# Designing a minibinder against the Lactobacillus acidophilus S-layer protein

Target sequence: MGHHHHHHHHHHSSGHIEGRHMATTINASSSAINTNTNAKYDVDVTPSVSAVAANTANNTPAIAGNLTGTISASYNGKTYTANLKADTENATITAAGSTTAVKPAELAAGVAYTVTVNDVSFNFGSENAGKTVTLGSANSNVKFTGTNSDNQTETNVSTLKVKLDQNGVASLTNVSIANVYAINTTDNS

Starting binder sequence: DEKLRRFRRNNYKAIRTIIEDLKSKGQTDQAEQVFDNLKRKLSPEKKKIFDEVLEELMKIFFGQ

Backbone model:
């Protein structure tokens, strides 16, 4: 059951076996897409990054940081949501100016991070196959990376116009959100 | 009650650091959205404390 991503064509002996990311799928409403209005889906990424809790007394072990939250797509009053889970490798955390993933033990309160949700799919349903939709966000810190409707790669763009495949799916390399600040959320910190 | 005092103290420092960071980046126009996102999953008691701290710090940095 090899993974099939569009970067490999058909022949390889050695490349098929690398680990697989678990795709993040958002099942958007399929019946409401109206191309006459330049359908635009509002993507929201709402990560919650918990910082390492300070040890305040008695050699109590530190409480590790954590990533939770959601990614969602909204259109025409309906919202569809998927969970973020760093431990499933669907999201990575980096500090500003760094490409190195930040470990839970390194998450610090008041520090800004970028959260990148990898291998995001938006499923609009097969009746919408071949239609073009625009992904965007009201939050200017949300950026899209993927192949646009002209089959060209765009990286970290504010909007991405995508052509749905034969199943009505848009598949992106990632969706990222910058300026995600960590805070202490636990009662024990 | 001690847990809420610790939450206040820790988040005072964090919120101050966040405001300073936004100012240094020229991104103070994003502050409302940043703090709305941060408090979204807090309990009502912690949201109230967060808002009190945020209001105090915003006055210090922007109010006079």

The binder began as a 64-residue, three-helix protein set against a site made mostly of target loops. These included Ala109 and Gly110, Asn139 to Asn141, and a stretch from Asn179 through Tyr181 and Ile183 to Asp187. All structures and effects described here were computed, with each design judged at its modelled interface, and none was measured. Each design was compared with its parent, the best design up to that point.

## Around the target's Gly110 and Asn179

The first design combined T17R and Q33M. Binder Thr17, in helix 1, had rested on target Gly110, and Gln33, in helix 2, on Asn139. The predicted effect was positive, and this became the parent. Arg17 and Met33 kept the same partners, so the contacts alone did not explain the gain.

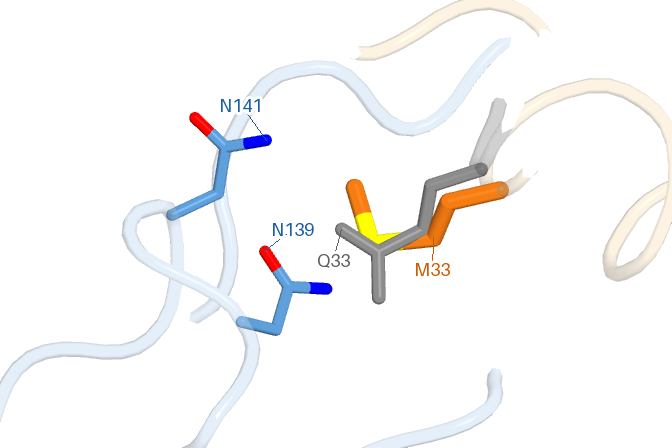
Q33M beside target Asn139 and Asn141, with the old side chain in gray, the new one in orange and target residues in blue. In every panel, a dashed line is a polar contact in that particular model; the text counts only contacts that most of the models share.

Next came R6H, D21N and K25R, all in helix 1. Arg6 had only grazed the target, Asp21 had leaned on and hydrogen-bonded to Tyr181, and Lys25 had bonded to Asn179. Predicted binding was much weaker. His6 made no lasting contact and Arg25 still reached Asn179, but Asn21 switched to the Gly110 backbone. Losing a charged acceptor for the tyrosine hydroxyl was a plausible cause.

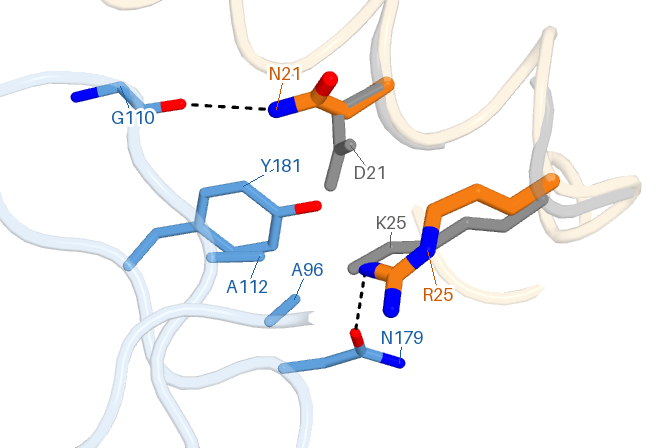
K25R and D21N near target Gly110, Asn179 and Tyr181, with the parent overlaid on the new pose.

## Along the target's Tyr181 to Asp187

N11L, A31L and K46R spanned all three helices. Asn11 had bonded to the backbone of target Asn184, and Ala31 had no regular partner. Lys46 had bonded to the Thr185 backbone and formed a salt bridge with Asp187. The design was superior by the score, and all three changes were carried forward. Leu11 settled on Ile183, while Leu31 stayed clear of the target. Arg46 kept the salt bridge, bonded to the Asp187 backbone and lay against Asn188. Extra nonpolar contact and arginine's broader hydrogen-bonding group may both have helped.

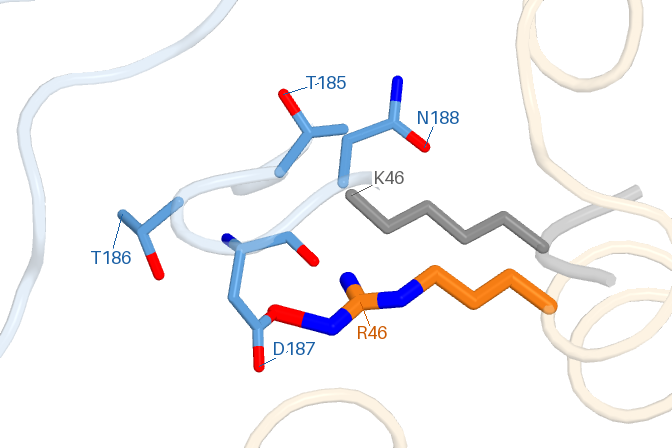
K46R beside target Thr185, Asp187 and Asn188.

A14F, I18V and Q30S followed. Ala14 had sat against target Ala109, Ile18 against Gly110 and Tyr181, and Gln30 had bonded to Asn141 and Asn179. The predicted effect was strongly negative. Phe14 reached Ile183, but the shorter Val18 lost Gly110 and Ser30 lost Asn179. The binder shifted, bringing Leu22 onto Asn179 while pulling Lys3 off Asp187 and Leu11 off Ile183, and breaking a bond the parent's Arg17 had made to the Ala109 backbone. The ring may have been too bulky for position 14.

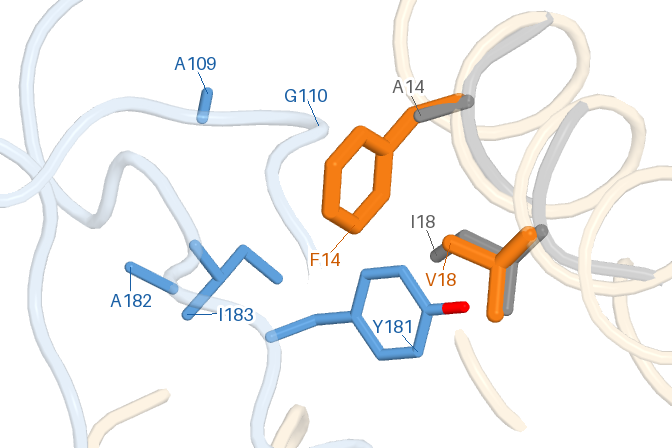
A14F and I18V near target Ala109, Gly110, Tyr181 and Ile183, with the parent overlaid on the new pose.

Another design carried K3E, L22F and L42W. Lys3 had touched target Asp187, Leu22 Tyr181, and the loop residue Leu42 Ile183. These changes were predicted to be severely damaging, and the binder could not be placed reliably. Repulsion between Glu3 and Asp187, or crowding by either ring, could have been responsible.

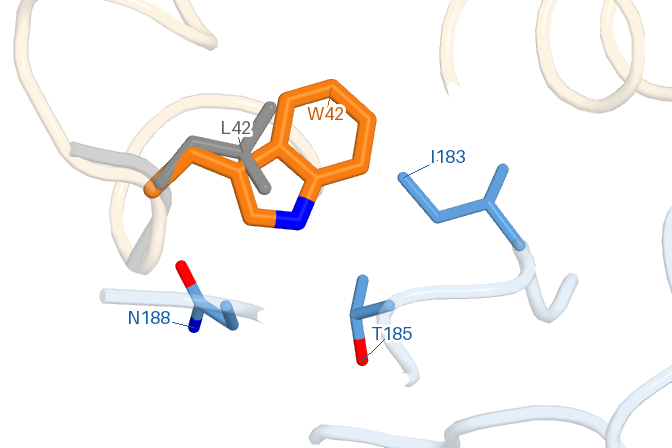
L42W near target Ile183, Thr185 and Asn188, overlaid on the parent's pose.

Q30L, M33Y and L42Y replaced Gln30's bonds to target Asn141 and Asn179, Met33's contact with Asn139, and Leu42's with Ile183. The design was far inferior by the score. Tyr33 gained a hydrogen bond to Asn139, but Leu30 could only lean on Asn179, and Tyr42 left Ile183 for Thr185. The new bond apparently could not offset the lost polar and nonpolar pairings.

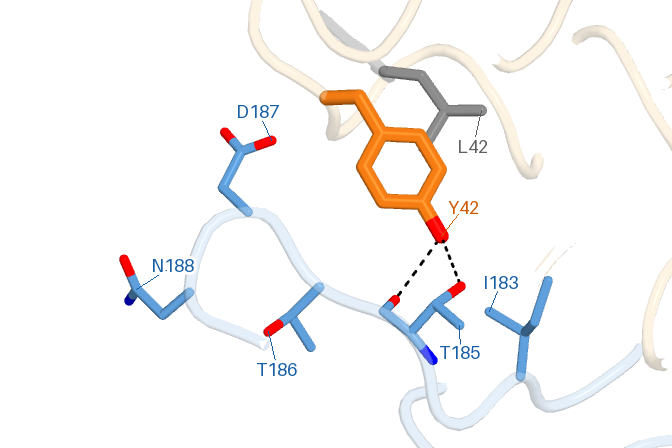
L42Y beside target Ile183, Thr185 and Asp187.

N10P and V34W altered Asn10, which had brushed target Asn184, and Val34, which had rested on Tyr181. Predicted binding fell sharply, with no trustworthy placement of the binder. Proline lacks the backbone NH that a helix needs, and tryptophan may have overfilled the space beside Tyr181.

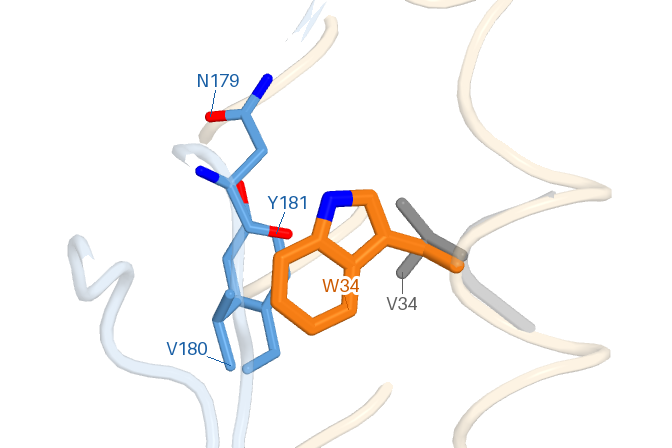
V34W near target Asn179 and Tyr181, overlaid on the parent's pose.

In the design with I18M, L22V and R40H, Ile18 had covered target Gly110 and Tyr181, Leu22 had also met Tyr181, and Arg40 had no stable partner in the parent. The predicted effect was heavily negative, and the binding mode became uncertain. Both replacements near Tyr181 were still hydrophobic, suggesting that shape mattered there as well.

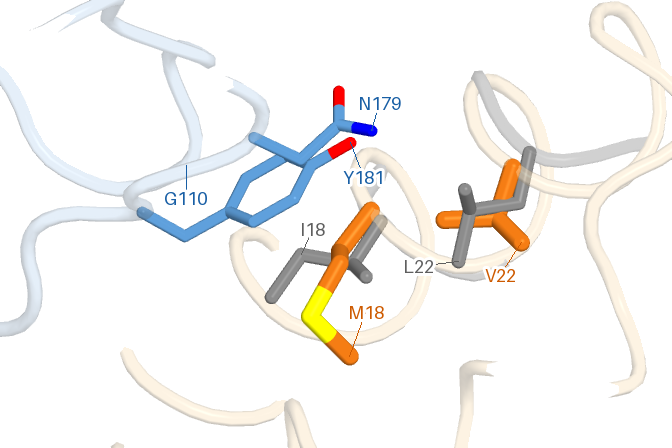
I18M and L22V near target Gly110, Asn179 and Tyr181.

## The binder's loop and outer contacts

K41Q and S43N changed the loop before helix 3, and R46K restored the original lysine. Lys41 had bonded to target Thr68, Ser43 had no steady partner, and Arg46 had engaged Asp187 and Asn188. The set was predicted to be tolerated, with no real gain, so the parent stayed. Gln41 touched Ser50 and Thr185 and bonded to the Ala51 backbone, while Asn43 remained free. Lys46 bonded to the Thr185 backbone without a salt bridge. This edge seemed to accept alternative polar contacts.

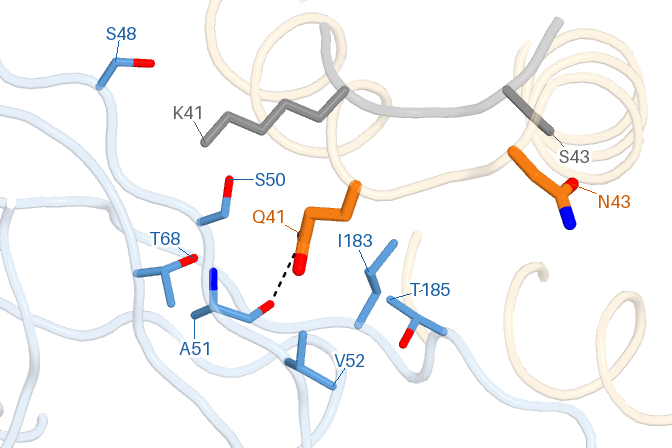
K41Q and S43N near target Ser50, Ala51, Thr68 and Thr185.

R6K, F7M and F50T came next. Arg6 and Phe7 had skimmed target Asn58 and Asn184, respectively, and Phe50, in helix 3, had lain on Ile183. Predicted binding was essentially unchanged, and the parent was kept. Lys6 and Met7 made only glancing contacts around Asp187, and Thr50 lost Ile183. The binder shifted and Arg46 picked up Thr185 and Thr186, perhaps compensating.

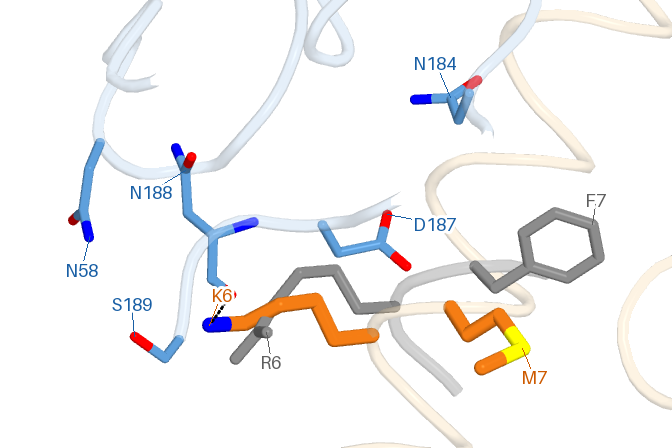
R6K and F7M near target Asn58, Asn184 and Asp187.

M33F and F50V changed the residues that had touched target Asn139 and Ile183, respectively. This design proved far inferior by the score. Phe33 stayed on Asn139, while Val50 lost its contact. Gln30 traded Asn179 for Ser140, and both Ala14 and Arg17 lost their hold on Ala109. Since a small residue at 50 had been tolerated in other company, the ring at 33 was the likelier culprit.

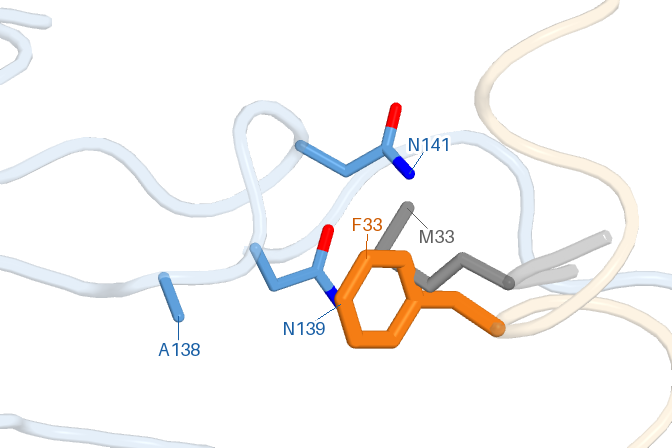
M33F beside target Asn139 and Asn141.

## Helices 1 and 2 against the target's loops

L22M and K25Y replaced Leu22, which had touched target Tyr181, and Lys25, which had bonded to Asn179. The pair was predicted to be very damaging, leaving the binder's position unresolved. Methionine may have fitted the tyrosine less well, or the rigid Tyr25 may have been unable to copy lysine's bond.

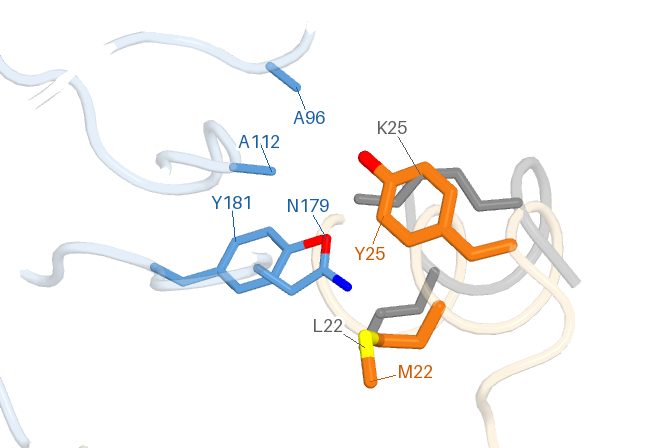
K25Y and L22M near target Asn179 and Tyr181.

R6L, I18H and M33E altered a faint contact with target Asn58, Ile18's seat on Gly110 and Tyr181, and Met33's contact with Asn139. Predicted binding was far weaker, and no dependable complex emerged. A polar histidine in the nonpolar cluster around Tyr181 was a reasonable suspect, though it was not tested alone.

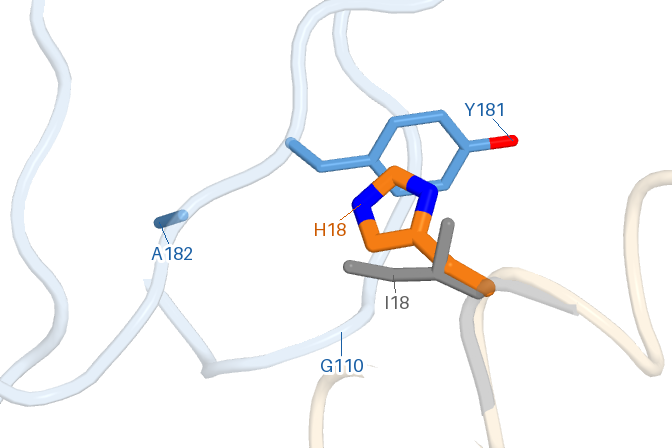
I18H near target Gly110 and Tyr181, overlaid on the parent's pose.

K3H, Q27L and M33Q changed Lys3 beside target Asp187, Gln27, which had bonded to Asn179, and Met33 on Asn139. Here the predicted effect was negative. His3 moved to Ser189, while Leu27 and Gln33 only grazed the old partners. Leucine's side chain cannot hydrogen-bond, which probably contributed, as may the loss of positive charge near Asp187.

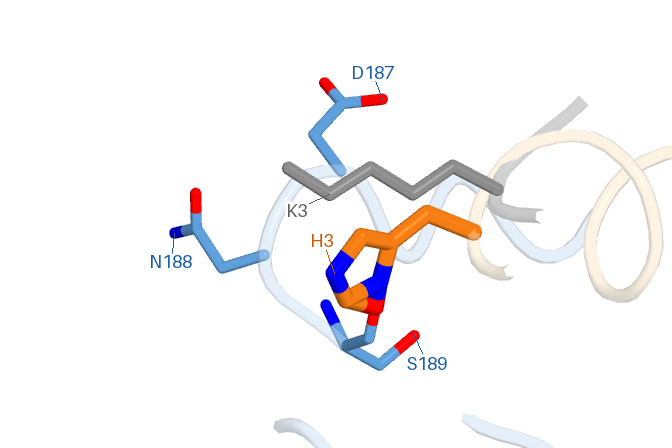
K3H beside target Asp187, Asn188 and Ser189.

With A14I, R17Y and Q27T, the affected contacts were Ala14's with target Ala109, Arg17's with Gly110 and the Ala109 backbone, and Gln27's bond to Asn179. The score placed this design far below the parent, and its docking was unreliable. Extra bulk at 14 may again have been a problem, as may lost hydrogen bonds at 17 and 27.

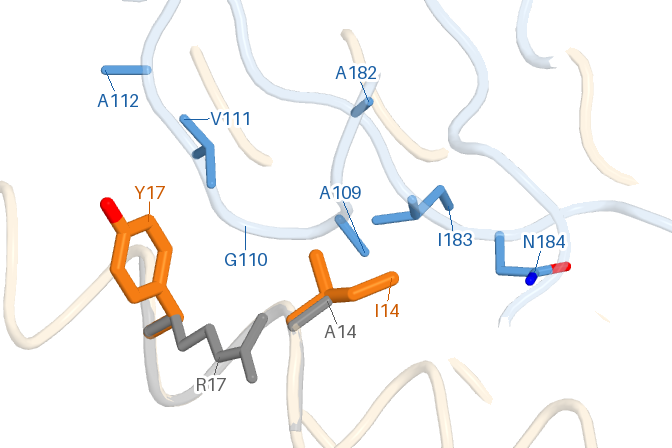
A14I and R17Y near target Ala109, Gly110 and Ile183, overlaid on the parent's pose.

## The whole interface

The best design was the third, carrying N11L, T17R, A31L, Q33M and K46R. It was far superior to the start by the score, with a confidently predicted interface.

Final binder sequence: DEKLRRFRRNLYKAIRRIIEDLKSKGQTDQLEMVFDNLKRKLSPERKKIFDEVLEELMKIFFGQ

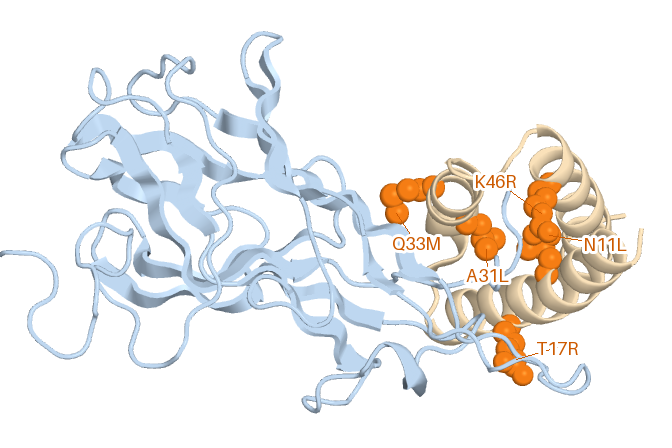
The final complex, with the target in pale blue, the binder in pale orange and side chains that differ from the start as orange spheres.

Because changes always came in groups, preferences at single positions remain inferences. The predictions favor a close aliphatic fit around the target's Tyr181 and Ile183, supplied by binder Leu11, Ile18, Leu22, Val34, Leu38 and Leu42. They also favor a small Ala14 against Ala109, Arg17 by Gly110 and a flexible Met33 on Asn139. Around that core they prefer polar partners: Asp21 for Tyr181, and Lys25, Gln27 and Gln30 for Asn179. Basic residues at 3 and 46 suit the Asp187 region, while positions 6, 7, 41, 43, 46 and 50 showed some freedom.

The predictions argue against aromatic rings at 14, 22, 33, 34 and 42, reshaping Ile18 or Leu22, proline within helix 1, and stripping hydrogen-bond partners from Asn179.